Student: The target is the toxin component of a Streptomyces toxin-antitoxin system: MSKRKMTRLRAQIMAGIQPVPSDADALFESIRAYLETRVDVPVDLRFETFPDRTASGLAITLDDRIIIVVERNTTTLHQLVILSHEIWHVLMGECHAHPLPEATIAARGLTDRLNLDVGTLKALAARSHTSNAGEEADAETFGLLLGTAFRPYLEDRPASEGVAARIQASLGHRIP

The starting minibinder is: NIYIRGSYSRKSQLRHLEHLMDQKEFLLKEFIKLLKNDPNPSKKDVDFFIKAIKEREKEIEEMIEVIKR

Structure prediction before any mutation:
Amino acid sequence: MSKRKMTRLRAQIMAGIQPVPSDADALFESIRAYLETRVDVPVDLRFETFPDRTASGLAITLDDRIIIVVERNTTTLHQLVILSHEIWHVLMGECHAHPLPEATIAARGLTDRLNLDVGTLKALAARSHTSNAGEEADAETFGLLLGTAFRPYLEDRPASEGVAARIQASLGHRIP
Amino acid sequence: NIYIRGSYSRKSQLRHLEHLMDQKEFLLKEFIKLLKNDPNPSKKDVDFFIKAIKEREKEIEEMIEVIKR
């Protein structure tokens, strides 16, 4: 059901960042810049060491900007999966959601590094929210779907024909 | 303001590891099919599978190190 929306969004994003960079830093910057064209506010993409046993990613939507934070101490492909998970929330999220306890703890632990002001911290602490388990499940699926679509481009080129092309296409749809 | 995150960090790590293991398993099965069904597989196809499998193996090892804390 949501897979059609996910596949369509993945196609839009991949088209919007063409040519897809093979360098990881360039790829992350291309994704960040693409997001800015979609949300019409500055997008600040950060890599930070999250407090132990909290979250792996944060998406903080403010009136004048969006901050996305991804775990620094993991693999590049895992970082792309985490970032892709947050992209789903940023682009397809419906409303204010109550943060998971882990996310609140992570935001508090990263306050100084993110330069969040007092008003922002109070808003995060005071939020009421409707939990949307369906949106979180979709974000998890999209995270894998989009995040791993970048694999053929990182240090490798996408296969364009034959067995390799068929196998890469199959891998791009395998979500556990 | 809206903020949304991935799941609990251990869950995110394990989910990624599970994904990598599934991809490696798929690659191994398809490689075996190629070798069984084609008596003279191209070097290009063989090299693709070997590289893709080794890539997942390396990433699996890296994720295990991340998980070990």
């Amino acid at each position: 059901m949501s897979k059609r929306k996910m596949t369509r969004l993945r196609a839009q994003i991949m088209a919007g960042i063409q040519p897809v960079p093979s360098d990881a830093d360039a790829l992350f910057e291309s994704i960040r810049a693409y997001l800015e064209t979609r949300v019409d506010v500055p997008v600040d993409l950060r890599f930070e060491t999250f407090p132990d046993r909290t979250a792996s990613g944060l998406a903080i939507t403010l009136d004048d900007r969006i901050i996305i934070v991804v775990e620094r101490n993991t693999t590049t492909l895992h970082q792309l999966v985490i970032l892709s998970h947050e992209i789903w929330h940023v682009l397809m999220g419906e409303c204010h959601a109550h943060p998971l306890p882990e996310a609140t703890i992570a935001a508090r632990g990263l306050t100084d590094r993110l330069n969040l002001d007092v008003g922002t911290l109070k808003a995060l602490a005071a939020r009421s929210h409707t939990s949307n388990a369906g949106e979180e499940a979709d974000a998890e699926t999209f995270g894998l779907l989009l995040g791993t679509a970048f694999r053929p481009y990182l240090e490798d080129r996408p296969a364009s024909e034959g067995v390799a092309a068929r196998i890469q296409a199959s891998l791009g749809h395998r979500i556990p | 303001n809206i903020y949304i995150r991935g799941s609990y960090s251990r869950k995110s790590q394990l989910r990624h590891l599970e994904h990598l293991m599934d991809q490696k398993e798929f690659l191994l099965k398809e490689f075996i099919k190629l070798l069984k069904n084609d008596p003279n597989p191209s070097k290009k196809d063989v090299d693709f599978f070997i590289k893709a499998i080794k890539e997942r193996e390396k990433e699996i090892e890296e994720m295990i190190e991340v998980i070990k804390r």

Tutor: All structures and binding effects here are computed predictions, not measurements.

Student: How does a candidate with the binder changes Y3→I/F49→Y fare?

Tutor: It ranks about level with the start, which remains the baseline. In the binder's opening loop, I3 gains a backbone hydrogen bond with target T61, while Y49 in the second helix rests on target V163 and I167 as F49 does. Binder F48 loses contact with target Q168.

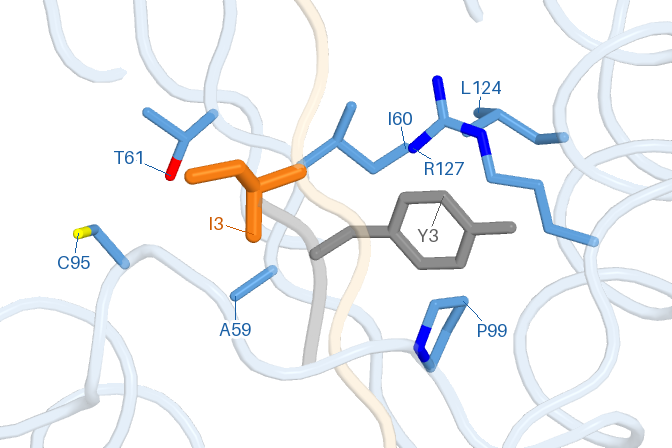
Y3→I near target I60, T61 and L124, with the old side chain gray, the new one orange and target residues blue. In every panel, a dashed line is a polar contact in that particular model; the text goes by what most predictions agree on, which may be fewer bonds.

Student: What about G6→Y/E30→L/E55→T/E59→L?

Tutor: That ranks far worse, and no reliable complex emerges. In the baseline, binder strand residue G6 lies near target H85 and E86, and binder E59 forms a salt bridge with target R151. Tyrosine may crowd the strand, and leucine cannot keep the bridge, but neither change is tested alone.

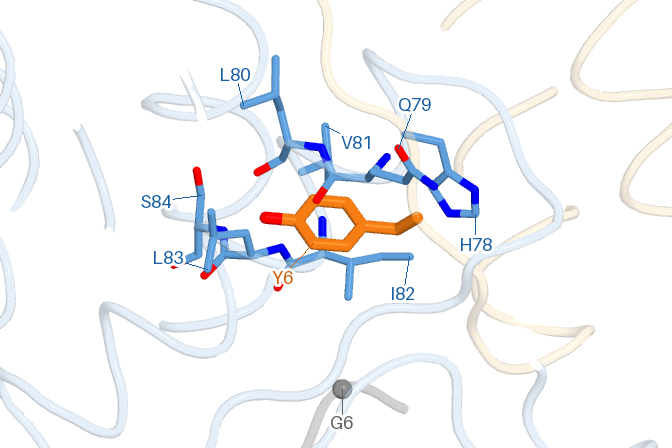
G6→Y laid onto the baseline pose, with target H78, V81 and I82.

Student: And I2→M/R15→L/F26→M/E30→S?

Tutor: It scores below the baseline. Binder M2 gains contacts with target L62, L124 and R127. In the first helix, however, F26 covers target I167, S170, L171 and R174, whereas M26 keeps only L171. S30 only grazes target I167, and binder D22 loses its salt bridge to R174. These losses plausibly outweigh the gains.

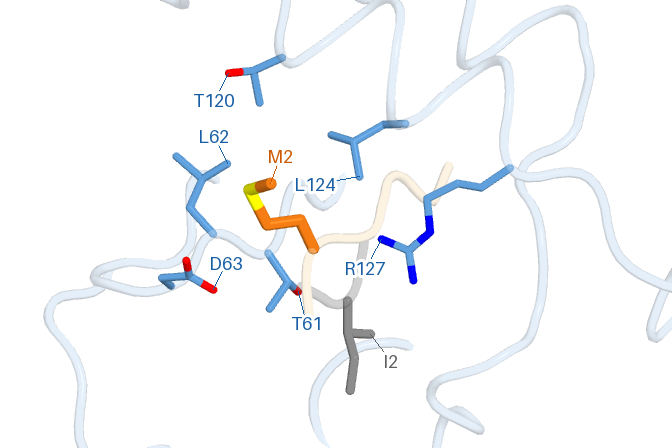
I2→M near target L62, L124 and R127, with the old binder laid onto the new pose.

Student: What happens with I2→Q/Y3→P/R5→Q/E55→Y?

Tutor: This is expected to enhance affinity and becomes the baseline. The pose shifts, and the binder's loosely touching N-terminal stretch settles in. Q2 meets target A97 and P99. P3 nestles against target T120, A123 and L124 and makes a backbone hydrogen bond with T61. Binder Q5 and G6 pair with the backbone of target A59, as strands do in a sheet, though binder S9 lets go of target T54. In the second helix, Y55 lies against target E155, removing a negative charge near target D156. Both the pairing and the charge relief may help.

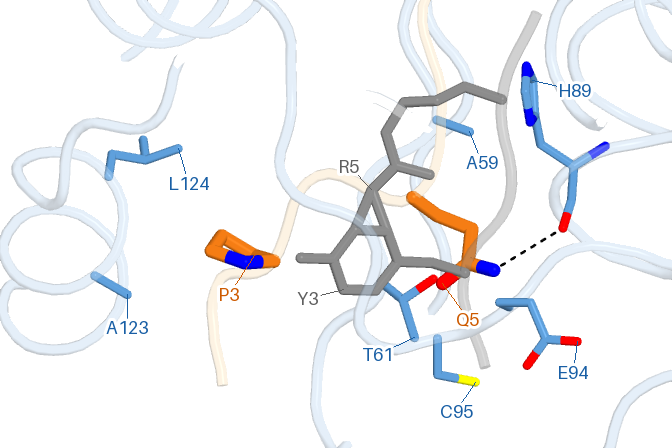
R5→Q and Y3→P near target A59, T61, H89 and L124, with the old binder laid onto the new pose.

Student: How does G6→A/L20→E/F48→Q/E59→D compare?

Tutor: It underperforms in silico. Binder A6 keeps its backbone bond to target A59, and both E20 and D59 form salt bridges with target R151. But F48 in the second helix spans target A164, I167 and Q168, while Q48 retains only A164. Binder Q2 and P3 also lose contacts. The added charge pairing apparently cannot make up for the lost packing.

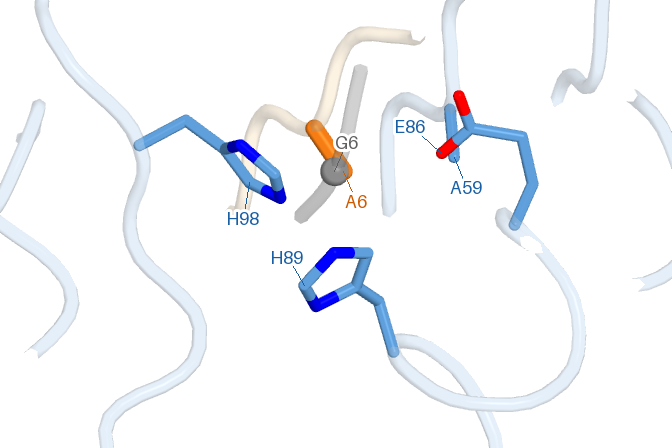
G6→A beside target A59, E86 and H89.

Student: What does R15→K/R56→M do?

Tutor: It ranks better, so both changes join the baseline. Binder R56 puts a positive charge beside target R151; M56 keeps the contact without the repulsion, a likely benefit. Binder Y55 also reaches R151, while E59 trades its bridge there for a hydrogen bond to target T75. In the first helix, K15 gives up R15's salt bridge with target E140 and its hydrogen bonds, so its contacts do not explain the gain.

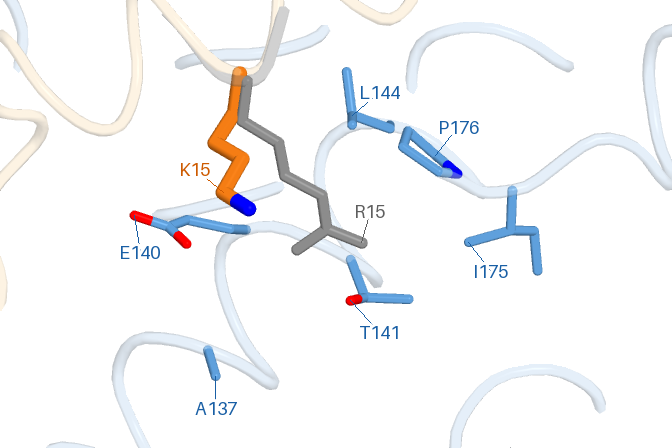
R15→K beside target E140, T141 and P176.

Student: And Y8→M/F49→L?

Tutor: The candidate scores far below the baseline, with no dependable pose. Binder Y8 pairs its backbone with target S56 and G57, fits against H78, V81, I82 and H85, and hydrogen-bonds to H78. Methionine has neither its ring nor its hydroxyl. Leucine may also cover target V163 and I167 less well than F49.

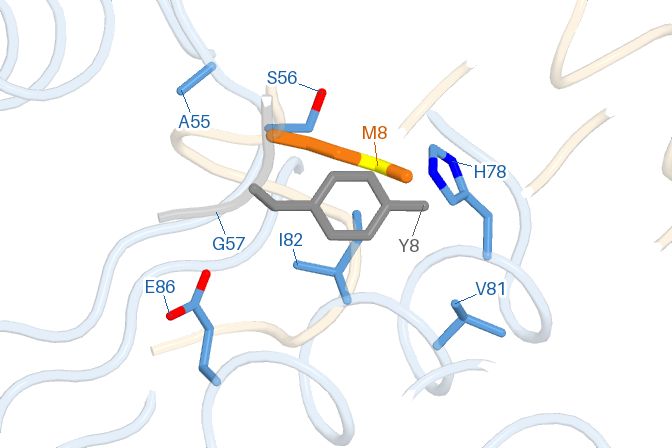
Y8→M laid onto the baseline pose, among target S56, H78, V81 and I82.

Student: What about P3→K/Y8→M?

Tutor: This too ranks far worse, and its placement is uncertain. Lysine puts a flexible, charged chain where proline fits against target A123 and L124. Since both candidates share Y8→M, losing the tyrosine is a reasonable suspect, though each carries another change.

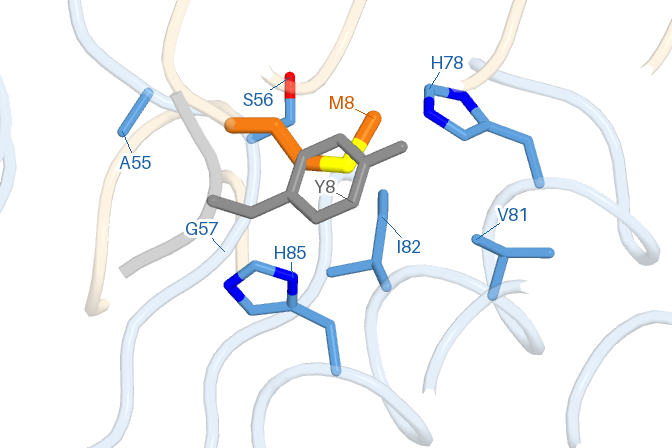
Y8→M superimposed on the baseline pose, with target G57, H78 and H85.

Student: How does K11→R/E30→A/F48→M/V66→T fare?

Tutor: It is expected to reduce affinity greatly. Binder R11 gains a salt bridge with target E140, but packing against target I167 fades at binder positions 26, 30 and 48 together. T66 also only brushes target T74, where V66 rests. Uncovering the hydrophobic I167 seems the likeliest cost.

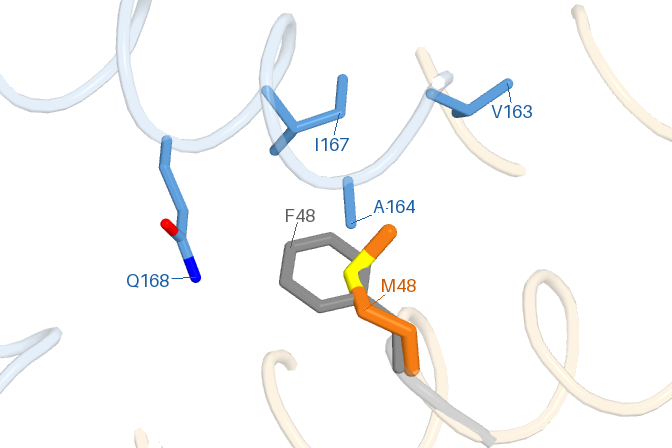
F48→M beside target V163, A164, I167 and Q168.

Student: And I4→V/Q5→F/Y8→N/Y55→E?

Tutor: It underperforms heavily in silico. The pose shifts: binder V4 and F5 make no lasting contact, N8 leaves the tyrosine's site, and P3 loses its backbone bond to target T61. E55 also places a negative charge beside target E155. Both the loosened strand and the repulsion could contribute.

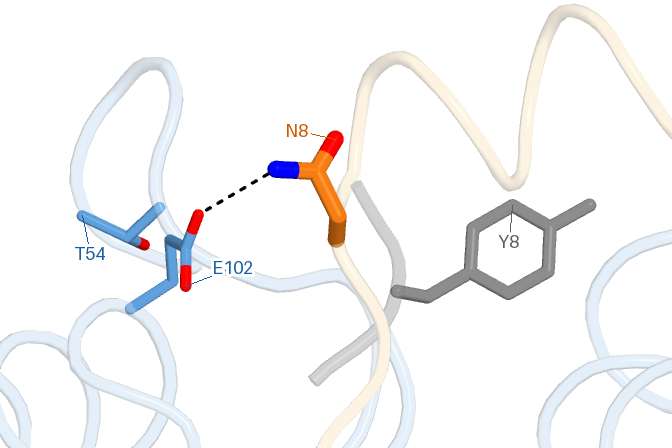
Y8→N near target T54 and E102, with the old binder laid onto the new pose.

Student: What comes of S12→E/F26→Y/E30→I/D45→F?

Tutor: It ranks far worse, leaving no trustworthy structure to inspect. In the baseline, S12 in the binder's first helix hydrogen-bonds to target E136 and E140, which would probably repel a glutamate. The other changes alter the fit around target V163, I167 and L171, so the cause stays open.

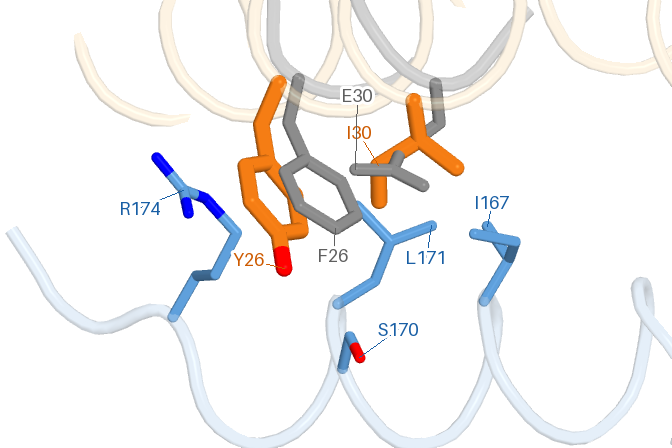
F26→Y and E30→I laid onto the baseline pose, near target I167, L171 and R174.

Student: How about S7→L/L27→A/F48→N/R69→D?

Tutor: A large drop in affinity is predicted. Binder L7 finds target A55, E102 and A103, but A27 loses target L171, and N48 leaves the I167 patch for target A159. At the binder's tail, D69 loses R69's hydrogen bonds with target R53 and N73. Reduced hydrophobic cover may again matter.

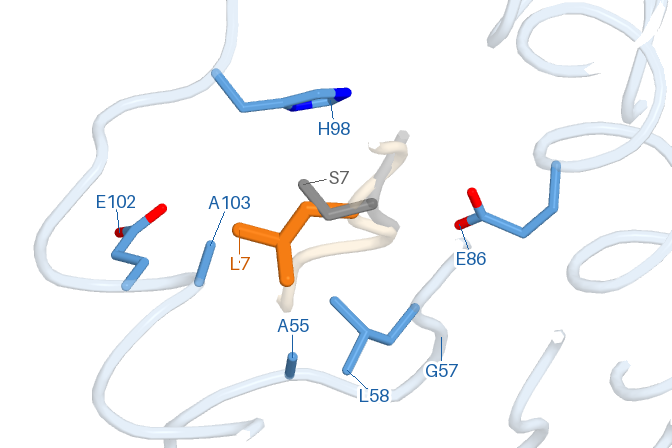
S7→L beside target A55, E102 and A103.

Student: And D45→I/F49→Y?

Tutor: It scores far below the baseline and cannot be placed with confidence. Binder D45 and F49 both touch target V163 in the baseline. F49→Y appears tolerated in the first candidate, which casts suspicion on D45→I, but the surrounding sequence differs. The contacts do not explain so large a drop.

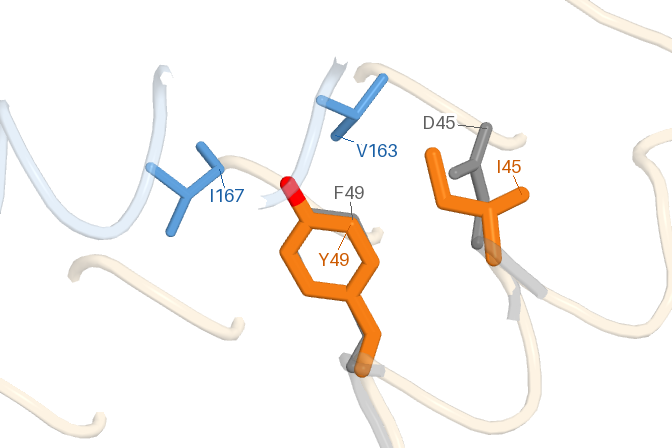
F49→Y and D45→I laid onto the baseline pose, beside target V163 and I167.

Student: What does I4→V/H19→M/Y55→I/R69→Y give?

Tutor: A far worse ranking, without a convincing pose. Each change replaces an engaged binder residue: I4 sits against target P99, A103 and L124, H19 against target L144 and P176, Y55 against target R151 and E155, and R69 against target N73. Several small disruptions may add up.

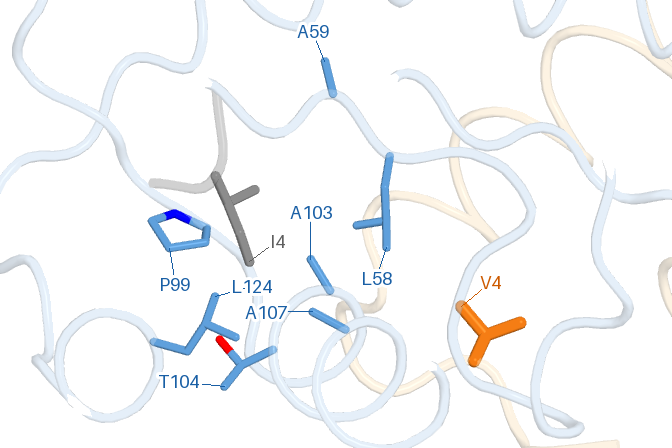
I4→V laid onto the baseline pose, among target P99, A103 and L124.

Student: How does P3→V/D22→N/L27→A/A52→G compare?

Tutor: It ranks worse. Binder V3 keeps the backbone bond to target T61 and the contact with L124, but not proline's packing against T120 and A123. N22 loses the salt bridge to target R174, although A27 still touches target L171. Glycine at position 52 may also destabilize the binder's second helix.

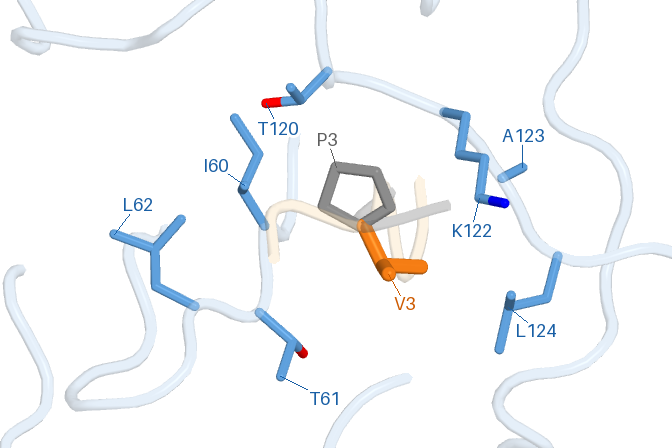
P3→V beside target T61, T120, A123 and L124.

Student: Which design ranks best overall?

Tutor: The one carrying I2→Q/Y3→P/R5→Q/E55→Y and R15→K/R56→M, which outperforms the start in silico: NQPIQGSYSRKSQLKHLEHLMDQKEFLLKEFIKLLKNDPNPSKKDVDFFIKAIKYMEKEIEEMIEVIKR

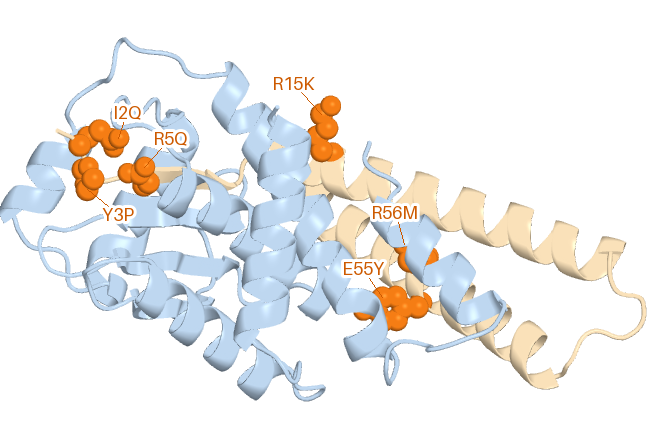
The whole final complex, with the target pale blue, the binder pale orange and side chains that differ from the start as orange spheres.

Student: So what does this target want from a binder?

Tutor: The predictions favor an N-terminal stretch whose backbone pairs with target S56, G57, A59 and T61, with compact hydrophobic P3 and I4, polar Q5, a small residue at 6, and tyrosine at 8 against target H78, V81 and I82. They also favor broad hydrophobic cover of target V163, I167 and L171 by binder F26, L27, F48 and F49, flanked by acidic D22 pairing with target R174. Near target R151 and E155, uncharged binder residues such as Y55 and M56 are preferred.

Because the changes come in groups, these preferences are inferences. The predictions argue against replacing binder Y8, swapping F26 or F48 for smaller or polar residues, placing like charges together, or relying on a new salt bridge to offset lost packing.